Q: The starting design is a nanobody against a Streptomyces antibiotic biosynthesis monooxygenase.

Target: MHAVIGVWSMDESRHEEQMRTLRGRIVPEVSALPGLAAAYCAHDPETGKYHTTVVFADESSAAGFKQYLEGQSQAAAQAGVTADTLALAEVVAATAPEGEQQS

Starting design: QVQLVESGGGLVQAGGSLRLSCAASGFTFFVWRMEWYRQAPGKEREGVADITPNGHGTRYADSVKGRFTISRDNAKNTVYLQMNSLKPEDTAVYYCNVGKGLFTGEGPNYWGQGTQVTVSA

Predicted complex (target, then binder):
């Protein structure tokens, strides 16, 4: 499994619009990606930044999604969203519900 | 460079069937929602169908529901439109395109030549 890990800056004056877009378009569209295993977008109230972890079953899906996000930087900026960092990372350990863990 | 190449159009009698194909290249196909549009002479281009990146979610214009089926093959970078029970009002040039990006309400503007579908009475 591989993840795309992001740190994002958002224009706070557009917060309601951006949350509406996140919940109404971004989450549904990400849920429909091939190979998606899990995704989280968390807000850090100390910095105001958002942290994303999007996990895929394989590296090629994660790499393709990272490449897609990199190609969307201008569109994101127009929406008041900037990727501070984007990383492609291998998942080396995870917890899972009982009965889903691998031996 | 992004390329979208439509094919499979032709002349068919009412009640007939056609299968359109759209071959895509130059972008990361599997992360994009794909859409079919059509434009009849003297009309604006209209949406016909769209499909989610994983192929599990589909939407159709009311005028084609139950008759048309959109599908995709991510291994072949291809999206399809199966058109059954064709009517003269389905006569149009058919185009595929990519859907909206995550951050904008509008998709990229990659229009090709399309494929002509003509349905005779």
């Amino acid at each position: 499994m591989h993840a795309v890990i992001g740190v994002w800056s958002m224009d706070e004056s557009r917060h309601e619009e951006q949350m509406r877009t996140l919940r109404g378009r971004i989450v549904p569209e990400v849920s429909a990606l091939p190979g998606l295993a899990a995704a989280y977008c968390a807000h850090d109230p100390e910095t105001g930044k958002y942290h994303t972890t999007v996990v895929f079953a394989d590296e090629s899906s994660a790499a393709g999604f990272k490449q897609y996000l990199e190609g969307q930087s201008q569109a994101a900026a127009q929406a008041g969203v900037t990727a501070d960092t984007l990383a492609l990372a291998e998942v080396v350990a995870a917890t899972a519900p009982e009965g889903e863990q691998q031996s | 460079q992004v390329q979208l190449v439509e094919s499979g159009g032709g002349l068919v009698q009412a009640g007939g069937s056609l299968r359109l194909s759209c071959a895509a290249s130059g972008f990361t196909f599997f992360v994009w929602r794909m859409e079919w549009y059509r434009q009849a002479p003297g009309k604006e281009r209209e949406g016909v169908a769209d499909i989610t990146p994983n192929g599990h979610g589909t939407r159709y214009a009311d005028s084609v529901k139950g008759r048309f089926t959109i599908s995709r093959d991510n291994a072949k970078n291809t999206v399809y439109l199966q058109m059954n029970s064709l009517k003269p009002e389905d006569t149009a040039v058919y185009y595929c395109n990519v859907g909206k990006g995550l951050f904008t309400g509008e998709g990229p503007n990659y229009w090709g030549q399309g494929t002509q579908v003509t349905v005779s009475a």

How does it sit?

A: Every binding outcome here comes from a prediction, and the structures too are computed rather than measured. Numbering is sequential along each chain, not by an antibody scheme.

The nanobody's three binding loops meet a mostly helical surface. In CDR1, Thr28, Phe30, Val31 and Trp32 lie against it, and Arg33 forms a salt bridge with target Glu29. CDR2 sits over target Ala32, while CDR3 sets Leu102 and Phe103 among largely nonpolar side chains.

Q: What does mutating the binder's Leu102 to Gly do?

A: Predicted affinity falls sharply, and the mutant has no reliable placement. Leucine touches target Ile26, Glu29, Val30, Phe65 and Tyr68, and glycine, lacking a side chain, presumably leaves that patch uncovered.

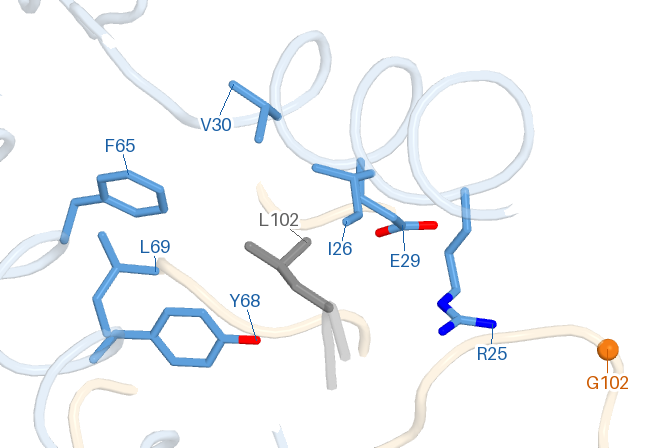
Leu102 to Gly is overlaid on the earlier pose near target Ile26 and Tyr68, with the old side chain gray, the new residue orange and target residues blue. These views use one predicted model apiece and draw its polar contacts as dashes; only those that persist from model to model count as bonds in the text.

Q: And Leu102 to Trp?

A: It is predicted to bind much worse. Tryptophan reaches the same patch and adds side-chain hydrogen bonds to target Glu29 and Tyr68, but binder Phe103 loses target Trp8 and Leu69. The bulky ring may be unsettling its neighbour.

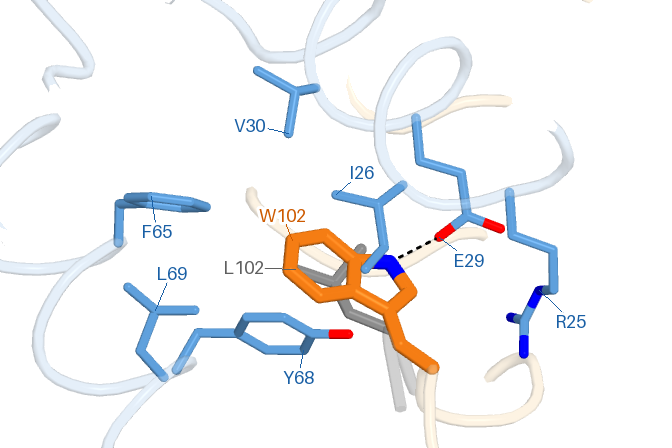
Leu102 to Trp is shown with target Glu29, Tyr68 and Leu69.

Q: What about Thr28 to Ile with Gly101 to Thr?

A: Predicted binding is improved, making this the best design so far, and both mutations carry forward. Ile28 keeps target Gly64 and also reaches Gln67. In CDR3, Gly101 only grazed the target, whereas Thr101 and Phe103 now make backbone hydrogen bonds to target Arg25. Binder Trp32 loses target Gln72, and Leu102 loses target Val30. Either mutation could supply the gain.

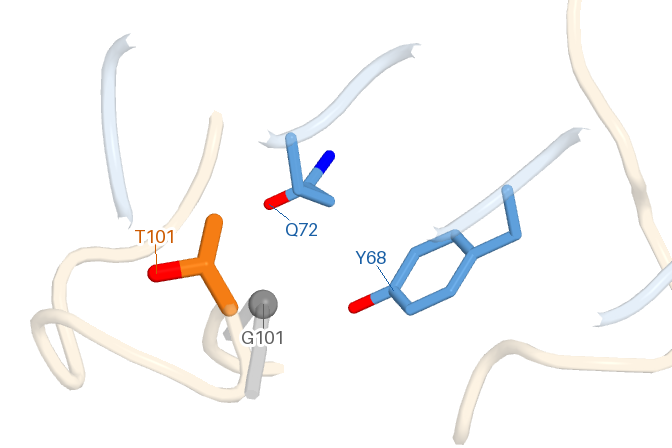
Gly101 to Thr is shown with target Tyr68 and Gln72.

Q: How does Phe30 to Leu fare?

A: The modelled interaction gets much weaker. The phenyl ring spans target Pro34, in a loop, and Ser61 and Gly64, on a helix. Leucine keeps only Pro34, which suggests that a broad ring is needed to lie against the helix where glycine leaves room.

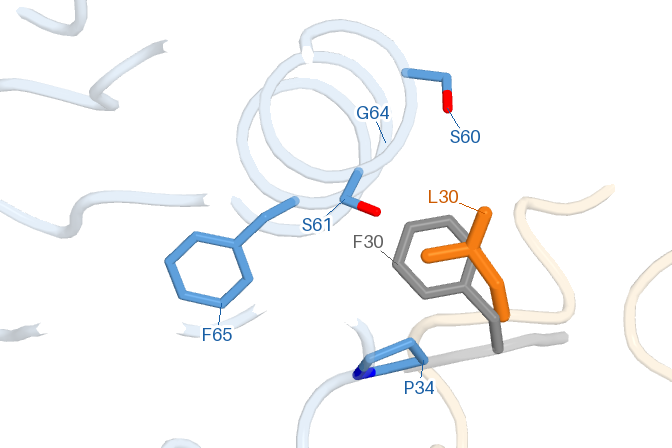
Phe30 to Leu is shown with target Pro34, Ser61 and Gly64.

Q: And Thr101 to Arg?

A: Predicted binding is essentially unchanged, so threonine stays. Arginine exchanges the backbone hydrogen bond to target Arg25 for a hydrogen bond to target Gln72, apparently an even trade.

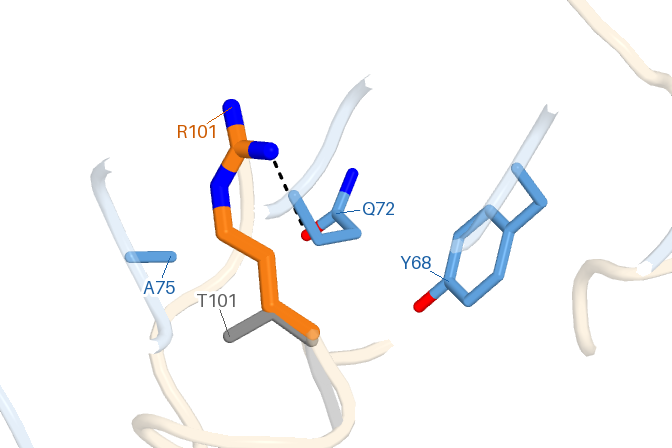
Thr101 to Arg is shown with target Tyr68, Gln72 and Ala75.

Q: What about Leu102 to Ile with Gly107 to Asn?

A: Predicted affinity holds about level, and neither is kept. Like leucine, the equally sized isoleucine rests against target Ile26, Glu29 and Tyr68. It adds a backbone hydrogen bond to Tyr68, while binder Thr101 loses its bond to target Arg25. CDR3 position 107 makes no lasting contact either way.

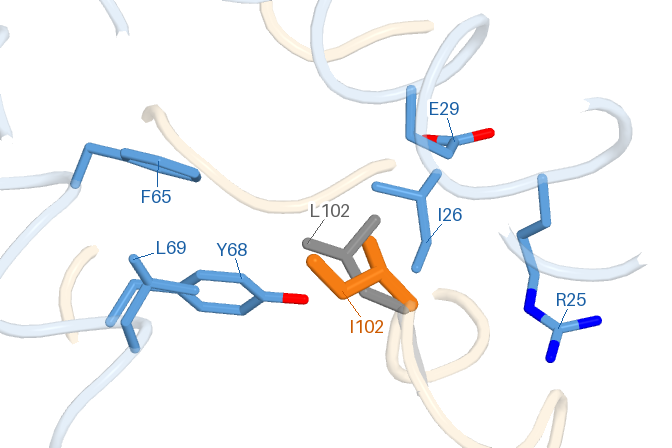
Leu102 to Ile is shown with target Ile26, Glu29 and Tyr68.

Q: And Phe30 to Ile with Leu102 to Tyr?

A: This mutant underperforms badly in silico. It cannot be placed with confidence, so its contacts are unknown. Losing the ring at 30 and pushing a larger, more polar group toward target Ile26 could both contribute.

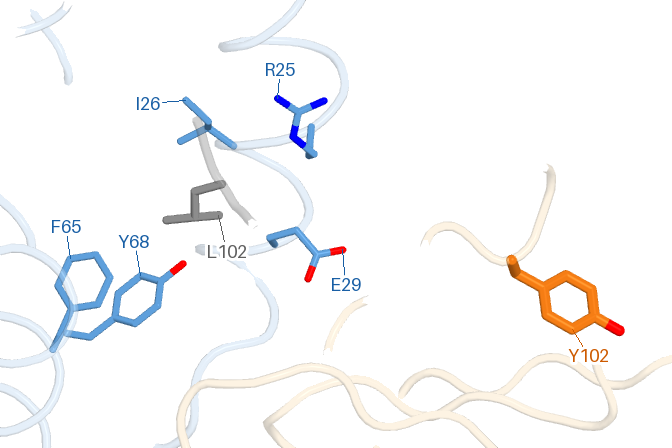
Leu102 to Tyr is overlaid on the earlier pose near target Ile26, Glu29 and Tyr68.

Q: What comes of Thr101 to Tyr with Pro108 to Arg?

A: Predicted binding is greatly reduced, and no dependable arrangement emerges. Thr101 had a backbone hydrogen bond to target Arg25, while Pro108 had no stable contact. A change in CDR3 shape is possible, but the contacts do not settle the cause.

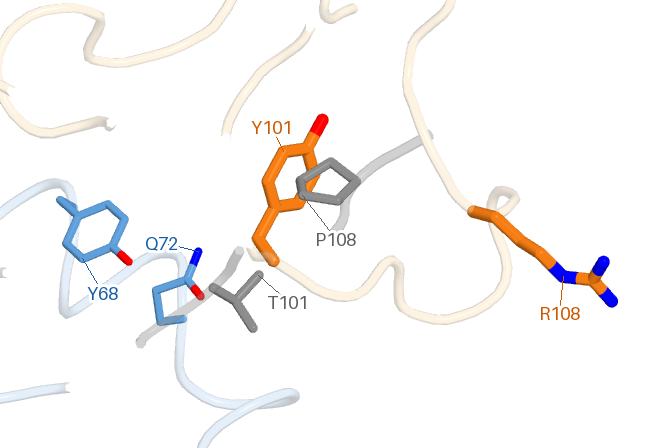
Thr101 to Tyr and Pro108 to Arg are overlaid on the earlier pose with target Tyr68 and Gln72.

Q: And Ile28 to Leu with Thr101 to Pro?

A: Predicted affinity falls steeply. Leu28 still meets target Gly64 and Gln67, but Pro101 only brushes the surface, and binder positions 101 and 103 both lose their backbone hydrogen bonds to target Arg25. Proline restricts the backbone and is the likelier cause, though it is not tested alone.

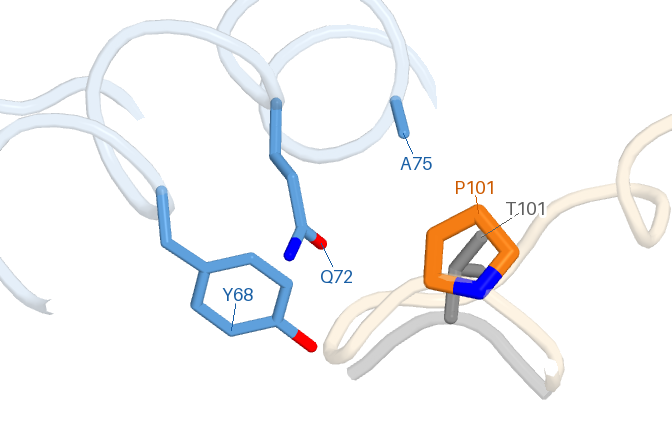
Thr101 to Pro is shown with target Tyr68, Gln72 and Ala75.

Q: What about Lys100 to Pro with Leu102 to Ile?

A: The pair outperforms the best design so far in silico, and both are kept. Ile102 retains leucine's contacts and adds a backbone hydrogen bond to target Tyr68. Binder Trp32 regains target Gln72, and Thr101 bonds to Gln72 instead of Arg25. Neither residue at 100 holds a steady contact. Since Ile102 brought no gain in its earlier pairing, Pro100 may help by stiffening CDR3, but no mutant isolates it.

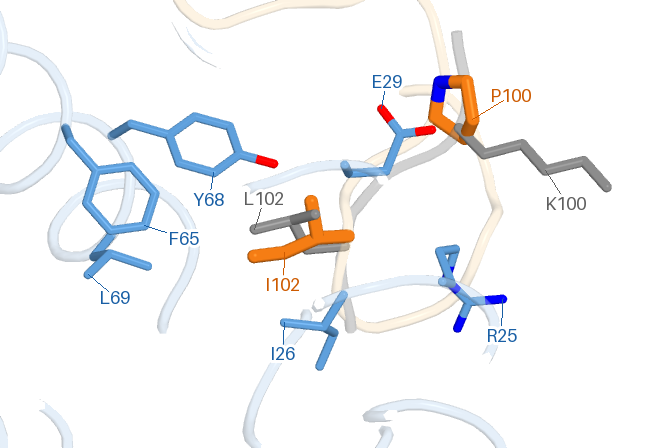
Lys100 to Pro and Leu102 to Ile are shown with target Arg25, Ile26 and Tyr68.

Q: How does Val31 to Met fare?

A: Predicted affinity rises, and Met31 joins the best design so far. Valine touches target Leu33 and Tyr68; methionine keeps both and extends to Gly64 and Phe65. Its longer, flexible chain probably fills this nonpolar space more fully. Binder Pro53 also picks up target Pro34.

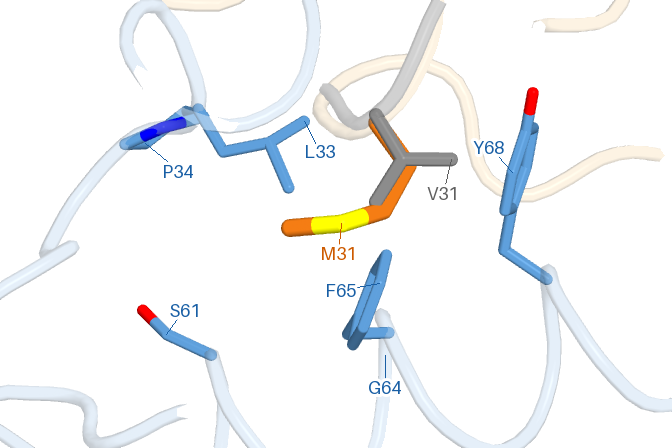
Val31 to Met is shown with target Leu33, Gly64, Phe65 and Tyr68.

Q: And Phe30 to His with Ile102 to Trp?

A: This mutant is predicted to bind worse. His30 keeps only target Pro34. Trp102 spreads onto target Val30, Leu33, Phe65 and Leu69, but binder Trp32 and Thr101 both lose target Gln72. The wider coverage apparently fails to offset the losses, and either mutation may be responsible.

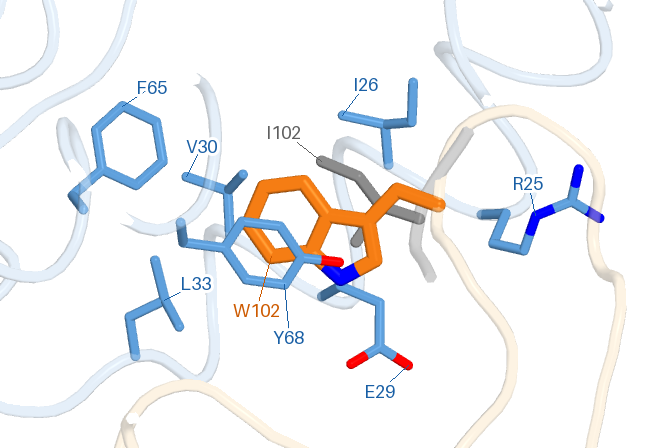
Ile102 to Trp is shown with target Val30, Leu33, Phe65 and Tyr68.

Q: What about Asn54 to Met with Phe103 to Gln?

A: The modelled interaction becomes far weaker, with no trustworthy placement. Asn54, in CDR2, had hydrogen bonded to target Ala32, and Phe103 had nestled among target Trp8, Leu69, Gln72, Ala75 and Ala76. Methionine lacks asparagine's amide, and glutamine is a polar substitute for an aromatic ring, so both plausibly hurt.

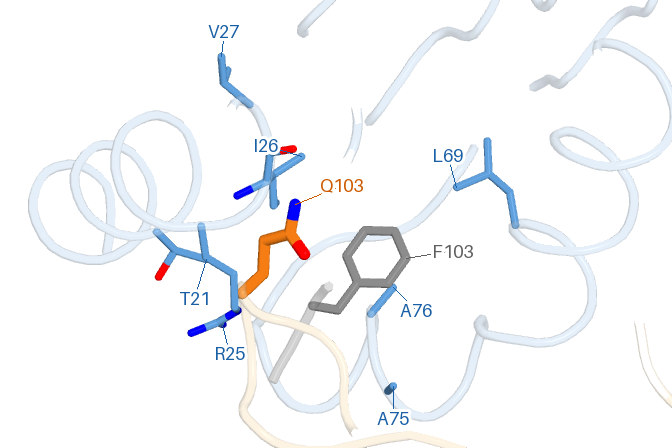
Phe103 to Gln is overlaid on the earlier pose near target Leu69, Ala75 and Ala76.

Q: And Phe30 to Met with Phe103 to Thr?

A: Predicted binding is sharply reduced. Met30 keeps target Pro34 but loses Ser61 and Gly64, and the short Thr103 only skims the site that phenylalanine filled. Each lost ring probably matters, though their shares cannot be separated.

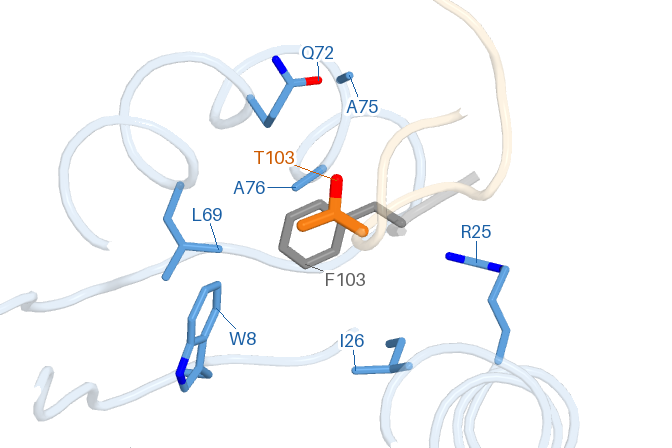
Phe103 to Thr is shown with target Trp8, Leu69, Gln72 and Ala76.

Q: What does Asn54 to Ile do?

A: It underperforms by a wide margin in silico. Isoleucine still touches target Ala32 and Pro34 and keeps the bond between backbones, but it cannot make asparagine's side-chain hydrogen bond to the Ala32 backbone. That bond may steady the wider interface, since binder Phe30 also loses target Pro34 and Ile102 loses its bond to target Tyr68.

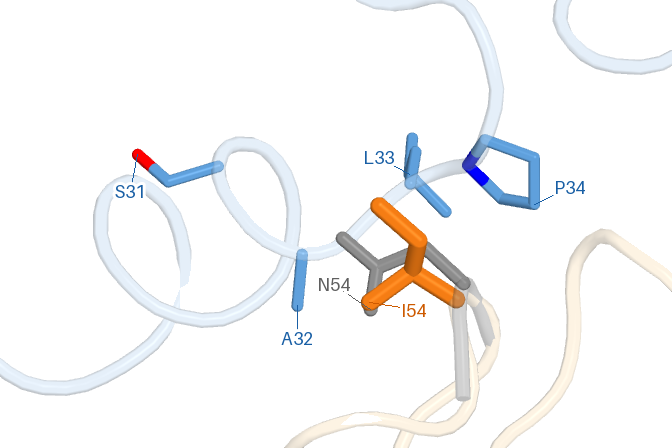
Asn54 to Ile is shown with target Ala32, Leu33 and Pro34.

Q: And Phe103 to Gln with Gly105 to Asn?

A: Predicted affinity falls a long way, and the binder's position is left uncertain. Glutamine again seems a poor match for the site around target Trp8 and Leu69. Gly105 hardly meets target Arg25, but replacing it could also limit how CDR3 bends.

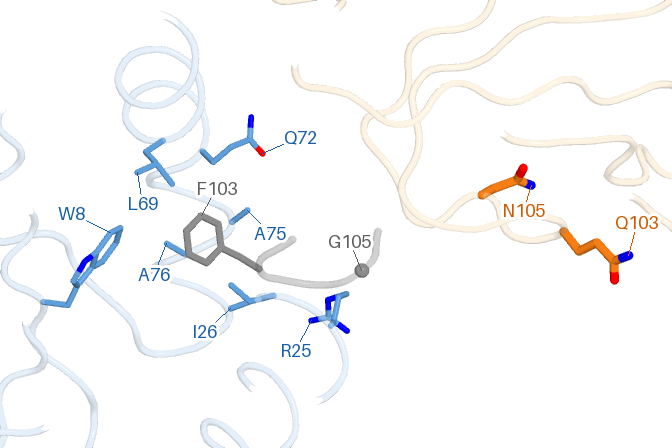
Phe103 to Gln and Gly105 to Asn are overlaid on the earlier pose near target Trp8, Arg25 and Leu69.

Q: What about Pro53 to Val with Thr104 to Ile?

A: The mutant is predicted to bind far worse and finds no convincing fit. Pro53 had rested on target Ala32, Leu33 and Pro34, and Thr104 on target Ala75. A looser CDR2 or extra bulk in CDR3 might explain it, but there are no new contacts to judge by.

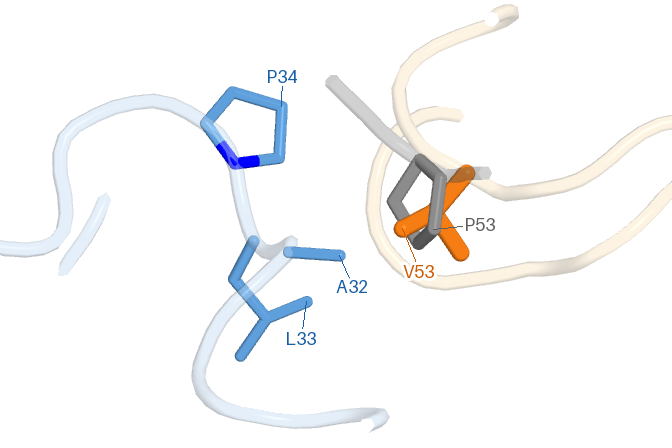
Pro53 to Val is overlaid on the earlier pose near target Ala32, Leu33 and Pro34.

Q: Which design is best overall?

A: The one combining Thr28 to Ile, Val31 to Met, Lys100 to Pro, Gly101 to Thr and Leu102 to Ile. It is predicted to bind far better than the start, with a confidently modelled interface.

Final design: QVQLVESGGGLVQAGGSLRLSCAASGFIFFMWRMEWYRQAPGKEREGVADITPNGHGTRYADSVKGRFTISRDNAKNTVYLQMNSLKPEDTAVYYCNVGPTIFTGEGPNYWGQGTQVTVSA

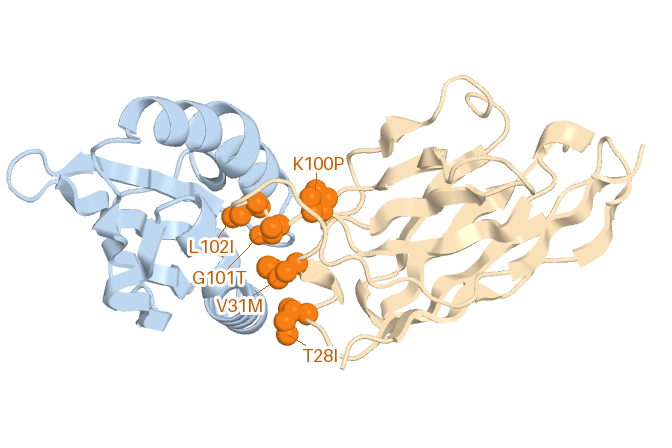
The final complex shows the target in pale blue and the binder in pale orange, with side chains that differ from the start as orange spheres.

Q: What does this target want from a binder?

A: The predictions favor closely fitted nonpolar side chains, supported by polar anchors. On the binder, that means phenylalanine at 30 to bridge a target loop and helix, methionine at 31 to reach target Phe65, leucine or isoleucine at 102, and phenylalanine at 103, though 103 is only ever changed alongside another position. They also favor Asn54 for its hydrogen bond to the target backbone. The salt bridge from binder Arg33 to target Glu29 persists but is untested. Ile28, Pro100 and Thr101 each arrive in a favorable pair, and arginine is tolerated at 101.

The predictions disfavor smaller side chains at 30, glycine or bulky aromatics at 102, nonpolar replacements at 54, and probably polar residues at 103 and proline or tyrosine at 101. As tryptophan at 102 suggests, touching more of the target is of little use when neighbouring residues lose their hold.